Designing an antibody against a Streptomyces Fido domain protein

The target is a Fido domain-containing protein from Streptomyces: MFGAELYPTLHDKAAALLHSVARNHALIDGNKRTAWLAMRVFLRFNGAGADTAPPPVSVAGPFVEEVAQDLLDVPAIAKRLSDWFPLP

The starting antibody Fv, numbered sequentially along each chain, is: VH: EVQLLESGGGLVQPGGSLRLSCAASGFTFSNYSMAWVRQAPGKGLEWVSRISRDDLGKHYADSVKGRFTISRDNSKNTLYLQMNSLRAEDTAVYYCAGIPYTSGNEDDFFYSSRFNHWGQGTLVTVSS VL: DIQMTQSPSSLSASVGDRVTITCRASQSINSNLAWYQQKPGKAPKLLIYKASNLHTGVPSRFSGSGSGTEFSLTISGLQPDDFATYYCQQNVNKYLTFGQGTKVEIK

Predicted starting complex, target first:
């Protein structure tokens, strides 16, 4: 209920996942890649971006770095993810 | 050749306003997170403000929050700092600095943020 | 906020000396630390990123080490060009906090 209201759309939930894992200091050297892959798996499992190629590392890497440095809030992340991984 | 060139500094009275500009050339400006860093005379470096590549994230040091506004125009390759309600302690050289995200040969997703490019600075003096 | 504390605040050294500057973070920043050199009247320039990686064009006499909360910058065989002020900076989050600086002076 409360978590669902905070992140109402699929892309909001994916953005929250990406933000949480990328910012998690407990993971050692894989946080950024793990966060990106976890978010992609979540979106694919829910039907977003199934027919589209993900952005290349040259695009995704800098974006995930901005997330990891807490430069972008969840709404900003969600907006970008909806552009890259649209629902059918 | 990469260049960052600050302008807009000068002498201003307490409570006044100034707008700093930073003109960028020699690189793809829209691939850089940008920051303002200041240095009071005889003092160390102090981070002031930072903006994401697409300006969706804007962040400020507590000492300037509510008074300063960072912005960018990627079509003009220009970074701005609007400074309002200026105080004597804002007297400093203001540097424009860039954080690239297109390093090329780093590990997948393990880019390291750092200030690769710095402008020459512009002096702001707040004095009666 | 993460506080960065450098020591010493200044030191005097001769050409050829080995000098070490330390930087301590108030909480773990893993290896997200950069070192900068600044000469009077000039903008800072990047020396070391990710705690131990030399930036392009930086002489090999500079080295960085450390992780977590304790870091050091070492200059092996100090040269005349190395008399400057050195700053550490955390870059694990958006605040980009600098240490207060260490001035390296000629003895």
């Amino acid at each position: 209920m409360f978590g669902a209201e905070l992140y109402p759309t699929l892309h909001d939930k994916a953005a929250a996942l990406l933000h949480s894992v990328a910012r998690n200091h407990a993971l050692i050297d894989g946080n950024k890649r793990t966060a990106w892959l976890a978010m992609r798996v979540f979106l694919r499992f829910n039907g977003a971006g199934a027919d589209t190629a993900p952005p290349p590392v040259s695009v995704a890497g800098p974006f995930v770095e901005e997330v990891a440095q807490d430069l972008l809030d969840v709404p900003a992340i969600a907006k970008r993810l909806s552009d890259w991984f649209p629902l059918p | 050749e990469v260049q960052l060139l600050e302008s807009g500094g000068g002498l201003v009275q307490p409570g006044g306003s100034l707008r700093l500009s930073c003109a960028a050339s020699g690189f793809t400006f829209s691939n850089y997170s940008m920051a303002w860093v200041r240095q009071a005379p005889g003092k160390g470096l102090e981070w002031v403000s930072r903006i994401s590549r697409d300006d969706l994230g804007k962040h400020y040091a507590d000492s300037v929050k509510g008074r300063f506004t960072i912005s960018r125009d990627n079509s003009k390759n220009t970074l701005y700092l609007q400074m309002n309600s200026l105080r004597a302690e804002d007297t400093a050289v203001y540097y424009c600095a860039g954080i690239p995200y297109t390093s090329g040969n780093e590990d997948d997703f393990f880019y390291s943020s750092r200030f690769n490019h710095w402008g020459q600075g512009t002096l702001v003096t707040v004095s009666s | 906020d993460i506080q960065m504390t450098q020591s010493p605040s200044s030191l005097s050294a001769s050409v050829g000396d080995r000098v070490t500057i330390t930087c301590r973070a108030s909480q773990s920043i893993n290896s997200n630390l950069a070192w900068y050199q600044q000469k009077p009247g000039k903008a800072p320039k990047l020396l070391i990123y990710k705690a131990s990686n030399l930036h392009t064009g930086v002489p090999s006499r500079f080295s960085g080490s450390g992780s977590g909360t304790e870091f050091s910058l070492t200059i092996s065989g100090l040269q005349p060009d190395d008399f400057a002020t050195y700053y550490c900076q955390q870059n694990v989050n958006k605040y980009l906090t600098f240490g207060q600086g260490t001035k390296v002076e000629i003895k």

Every structure and outcome here is a computer prediction, and none has been measured.

We begin with heavy-chain S52Y, Y101F and S113A. In CDR-H2, Ser52 grazes target Glu66 and Leu72. In CDR-H3, Tyr101 rests on target Pro62, Glu65 and Glu66, while Ser113 hydrogen-bonds to Glu65 and Gln69. By the model, this mutant is far less likely to bind than the start. Its pose is uncertain, so both the lost hydroxyls and the bulk added at 52 are suspects.

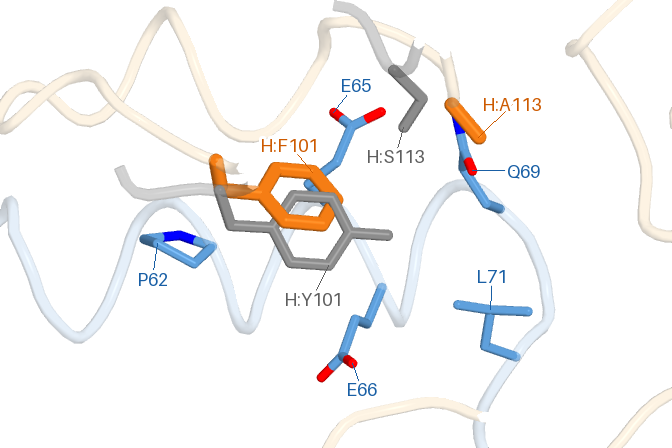
Heavy-chain Y101F and S113A overlaid on the earlier pose near target Glu65 and Gln69, with old side chains gray, new ones orange and target residues blue. Each close-up shows one of several predicted models, with close polar atoms joined by dashes; only those that persist from model to model count as bonds in the text.

Heavy-chain R50L replaces a CDR-H2 arginine that hydrogen-bonds to target Gln69 and lies against Leu71. Predicted binding becomes less likely, and no reliable pose emerges. Leucine keeps some greasy surface but cannot donate that bond, which probably matters.

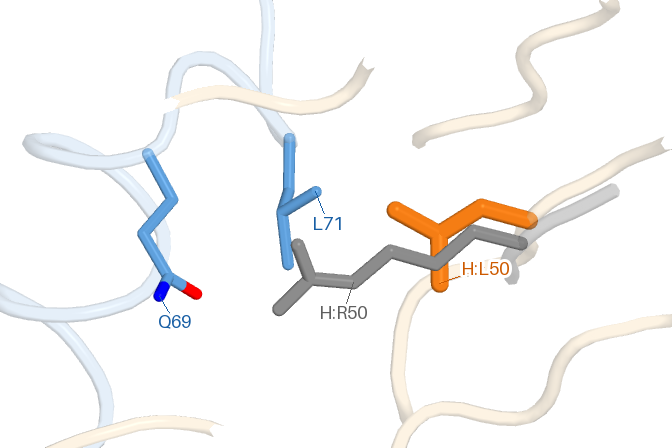
Heavy-chain R50L beside target Gln69 and Leu71.

Heavy-chain D108N neutralizes a CDR-H3 aspartate that just brushes target Arg33 and Val57. The model sees about the same chance of binding, so we keep the start. Asparagine settles against Arg33, while heavy-chain Phe110 loses touch with target Asp29. The charge seems dispensable here.

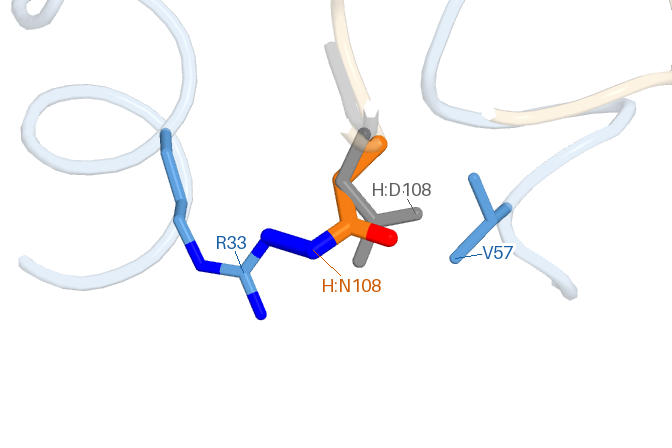
Heavy-chain D108N near target Arg33 and Val57.

Next is heavy-chain F110D, at a ring lying against target Asp29 and Gly30. The mutant is more likely to bind, by the model, and becomes the best design so far. The aspartate makes no lasting contact, so the reason is unclear. An acid may suit the neighborhood of target Lys32 and Arg33.

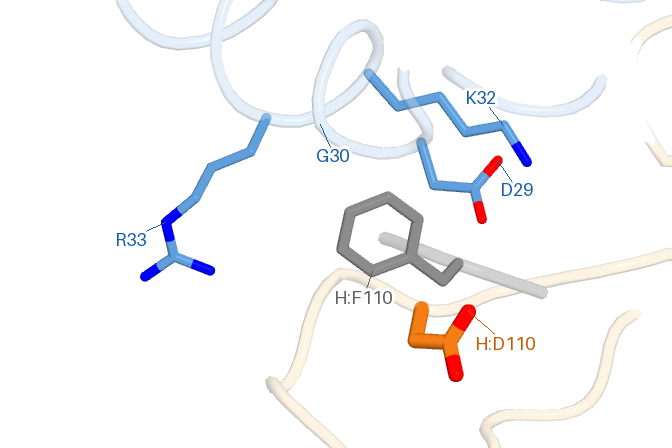
Heavy-chain F110D with target Asp29, Gly30, Lys32 and Arg33.

On that background we try heavy-chain G57R, H59L and S113L. Gly57 skims target Leu71 and Leu72, His59 presses on Leu71 and hydrogen-bonds to its backbone, and Ser113 bonds to target Gln69. The model finds binding far less likely and cannot place the antibody with confidence. The leucines cannot make those side-chain bonds, and arginine may crowd the target loop, but we cannot separate these effects.

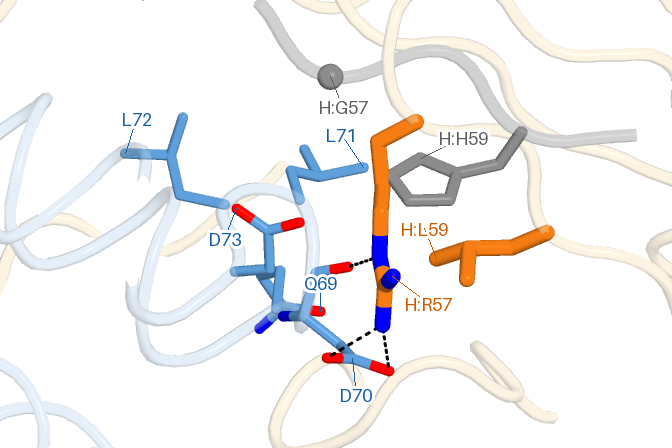
Heavy-chain G57R and H59L along target residues Gln69 to Asp73.

Now consider heavy-chain L56Y and F109M with light-chain S28N. Leu56 touches target Ala76, and Ser28 has no regular partner. Phe109 nestles among target Lys32, Arg33, Trp36, Val57, Ala60, Gly61 and Val64. The predicted likelihood of binding hardly moves, and we keep none of them. Tyr56 also reaches target Lys79, Asn28 stays free, and Met109 holds all the old neighbors except Lys32. This largely nonpolar patch appears to accept a flexible hydrophobe too.

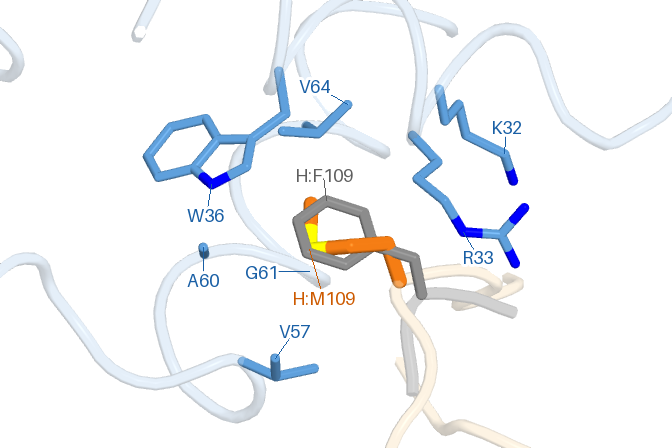
Heavy-chain F109M among target Arg33, Trp36, Val57 and Val64.

Heavy-chain S52N, D108E and S113G come together. At this stage Ser52 leans on target Leu71, Asp108 pairs with target Arg33 and touches Val57, and Ser113 bonds to target Gln69. Binding is far less likely in the model, with no trustworthy pose. Losing the hydroxyl at 113 is again a plausible cause, though either enlarged side chain could contribute.

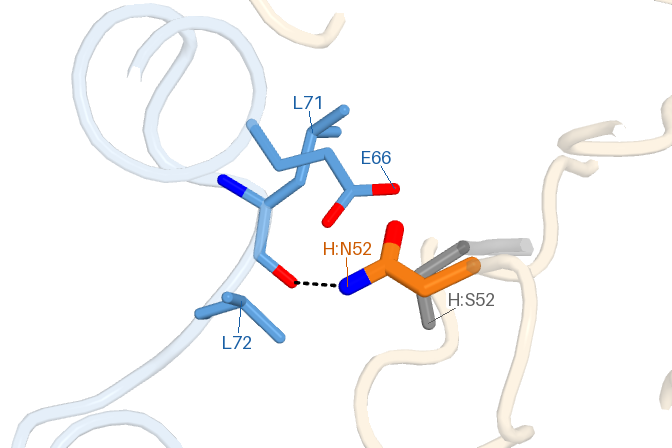
Heavy-chain S52N near target Glu66, Leu71 and Leu72.

We turn to heavy-chain Y111W and R114Q with light-chain N91D. Tyr111 covers target Gly61 and Pro62, and makes a backbone hydrogen bond with Lys32. Arg114 has no steady partner, and Asn91 makes a backbone bond with target Gln69. The model rates this mutant more likely to bind, so all three join the best design so far. Trp111 lacks the Lys32 bond but spreads over target Val57, Gly61, Pro62 and Glu65. Gln114 stays free and Asp91 keeps its bond. The broader ring is an attractive explanation, although it is never tested alone.

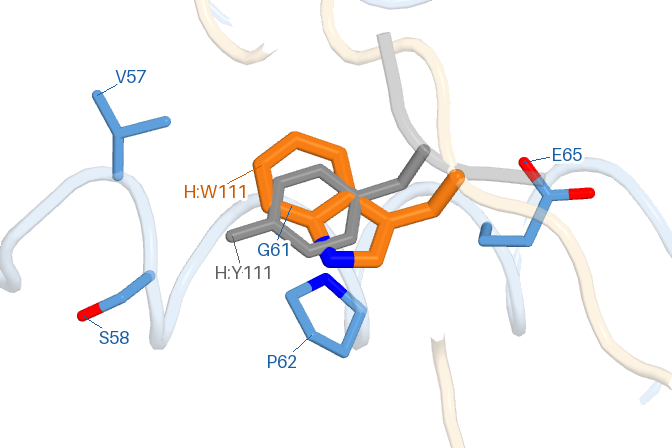
Heavy-chain Y111W against target Val57, Gly61, Pro62 and Glu65.

Heavy-chain S33N alters a CDR-H1 serine in faint contact with target Leu71. This one is less likely to bind, the model says. Asparagine only grazes target Glu66 and Leu71. Heavy-chain Tyr101 gains a bond to target Gln69, but heavy-chain Arg53 loses its packing on target Pro62 and Glu66 and its backbone bond to Glu66, and nears the like-charged Arg80. A larger residue may disturb its neighbors.

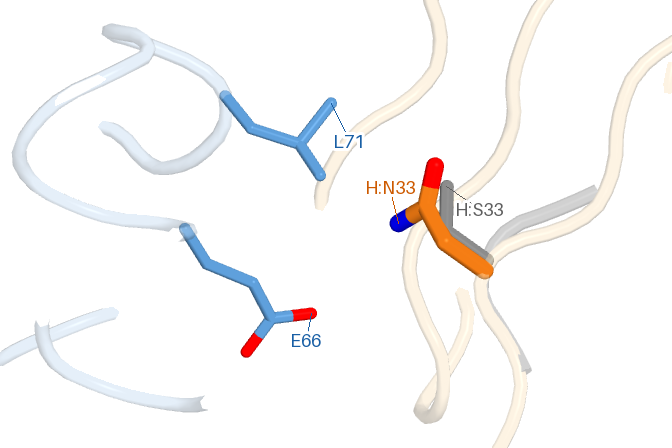
Heavy-chain S33N beside target Glu66 and Leu71.

Heavy-chain S33V puts a branched hydrophobe in place of that same serine by target Leu71. The predicted chance of binding drops sharply. Yet valine sits against target Glu66 and Leu71, and contacts appear elsewhere, including a salt bridge from heavy-chain Asp110 to target Lys32. These gains do not explain the result, but neither replacement improves on serine.

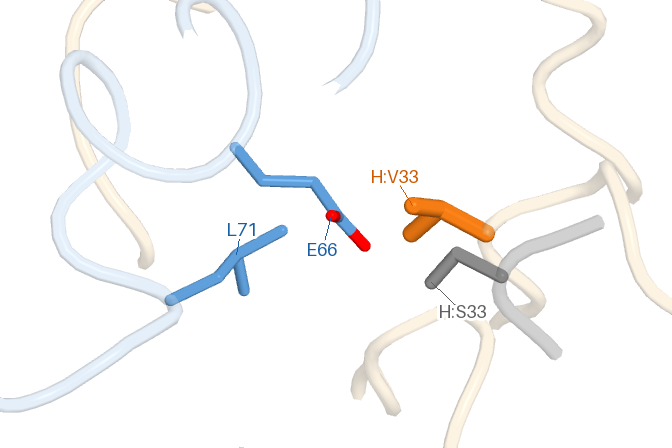
Heavy-chain S33V beside target Glu66 and Leu71.

Take heavy-chain D54R and S113A with light-chain D91P. Asp54 forms a salt bridge with target Arg80, while Ser113 and Asp91 both bond to target Gln69. By the model, the mutant is much less likely to bind, and its pose is unresolved. Charge repulsion, a missing hydroxyl and a proline-constrained backbone could each be responsible.

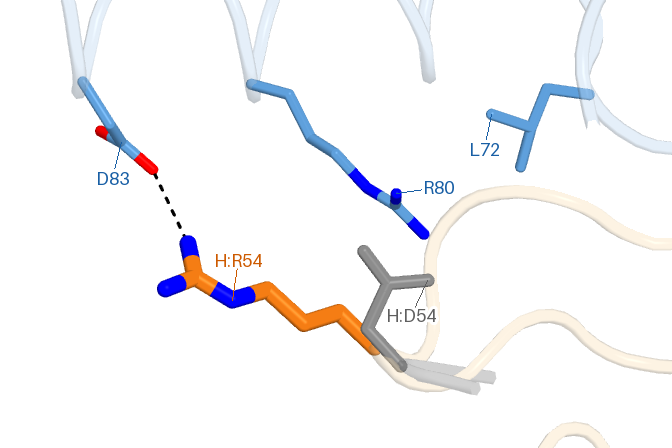
Heavy-chain D54R near target Leu72, Arg80 and Asp83.

Heavy-chain D54F, L56T and E106R change residues that meet target Arg80, Ala76 and Val57, respectively. Binding comes out far less likely in the prediction. Phe54 lies against Arg80 without the salt bridge, and Thr56 and Arg106 lose their partners. Heavy-chain Arg53 also gives up contacts with target Pro62 and Glu66. New CDR-H3 contacts apparently cannot make up for a loosened CDR-H2.

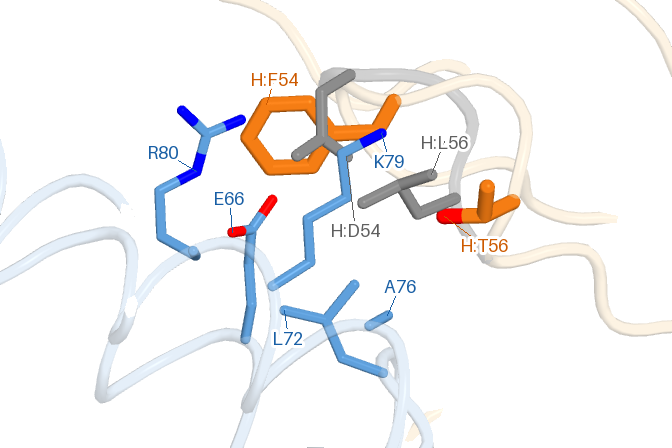
Heavy-chain D54F and L56T near target Glu66, Ala76 and Arg80.

Heavy-chain D108N returns, alongside heavy-chain F115M and light-chain V92F. Asp108 now only brushes target Arg33, Phe115 has no stable contact, and Val92 in CDR-L3 touches target Leu27. The model judges binding more likely, and this becomes the best design so far. Asn108 and Met115 engage the target much as their predecessors did, while Phe92 rests on target His25. Contacts from heavy-chain Glu106 to target Val57 and light-chain Asn30 to target Leu27 disappear. Since D108N was neutral earlier, the ring against histidine may be what helps, but nothing isolates it.

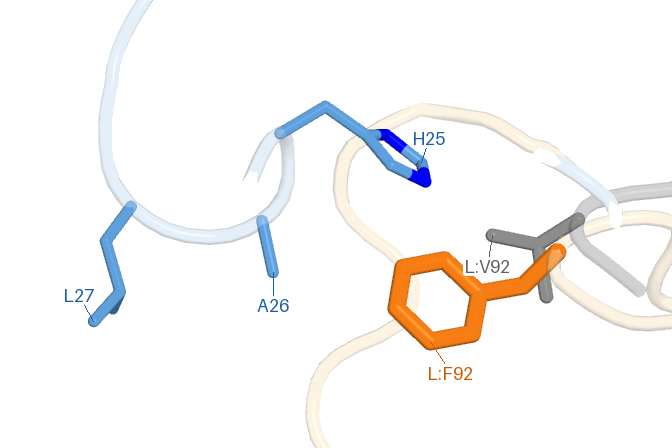
Light-chain V92F near target His25, Ala26 and Leu27.

From here we combine heavy-chain S33V, K58T and S103P. Ser33 still skims target Leu71, and the other two have no consistent partners. The mutant is less likely to bind, according to the model. Thr58 and Pro103 remain unengaged, and Val33 presses on Leu71, but heavy-chain Arg50 loses its bond to target Gln69, a possible cause.

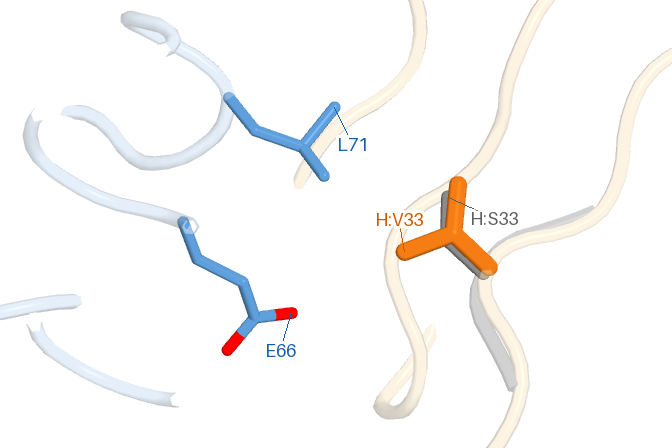
Heavy-chain S33V near target Glu66 and Leu71.

Heavy-chain N31D and N116D with light-chain N32Y all replace asparagines that make no steady target contact. The mutant is predicted to be about as likely to bind as the best design so far, which stays. The aspartates find no partner and Tyr32 merely grazes target Lys32 and Glu65, probably too little to matter.

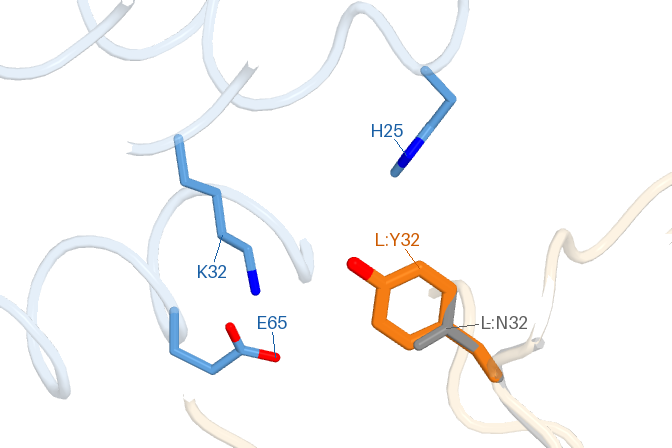
Light-chain N32Y near target His25, Lys32 and Glu65.

Heavy-chain S33V is now tried alone on this background, again replacing the serine that skims target Leu71. The model makes binding less likely. Valine meets Leu71 and the bond from heavy-chain Arg50 to target Gln69 vanishes, so this mutation suffices for that loss. Across its variants, position 33 seems to favor something small, although the disturbance differs from case to case.

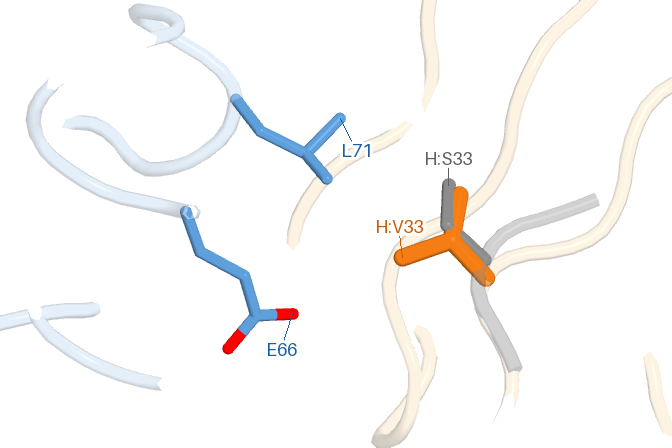
Heavy-chain S33V with target Glu66 and Leu71.

The overall best carries heavy-chain D108N, F110D, Y111W, R114Q and F115M with light-chain N91D and V92F. By the model it is far more likely to bind than the start, with moderate confidence in the interface.

Its sequence is: VH: EVQLLESGGGLVQPGGSLRLSCAASGFTFSNYSMAWVRQAPGKGLEWVSRISRDDLGKHYADSVKGRFTISRDNSKNTLYLQMNSLRAEDTAVYYCAGIPYTSGNEDNFDWSSQMNHWGQGTLVTVSS VL: DIQMTQSPSSLSASVGDRVTITCRASQSINSNLAWYQQKPGKAPKLLIYKASNLHTGVPSRFSGSGSGTEFSLTISGLQPDDFATYYCQQDFNKYLTFGQGTKVEIK

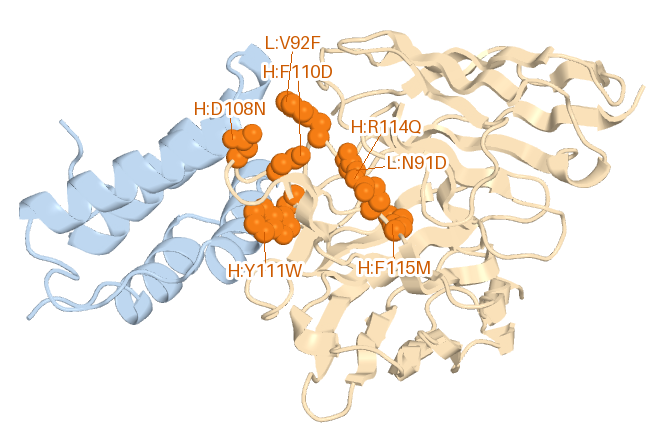
The final complex, with the target pale blue, the antibody pale orange and the changed side chains as orange spheres.

So what does this target want? Around target Gln69 and Leu71, the predictions favor hydrogen-bonding side chains: heavy-chain Arg50, His59 and Ser113, of which only Arg50 is tested alone. They favor keeping complementary charges, with heavy-chain Arg53 at target Glu66, heavy-chain Asp54 at target Arg80 and light-chain Lys94 at target Asp70, though none of these pairs is tested in isolation.

Over the helical surface from target Val57 to Glu66, the favored design places large rings at heavy-chain 101, 109 and 111, and methionine appears tolerable at 109. It also sets an aromatic at light-chain 92 against target His25, and does better with aspartate than phenylalanine at heavy-chain 110. The predictions argue against enlarging heavy-chain Ser33, reversing the charge facing target Arg80, or trading the bonds around target Gln69 for hydrophobic contact.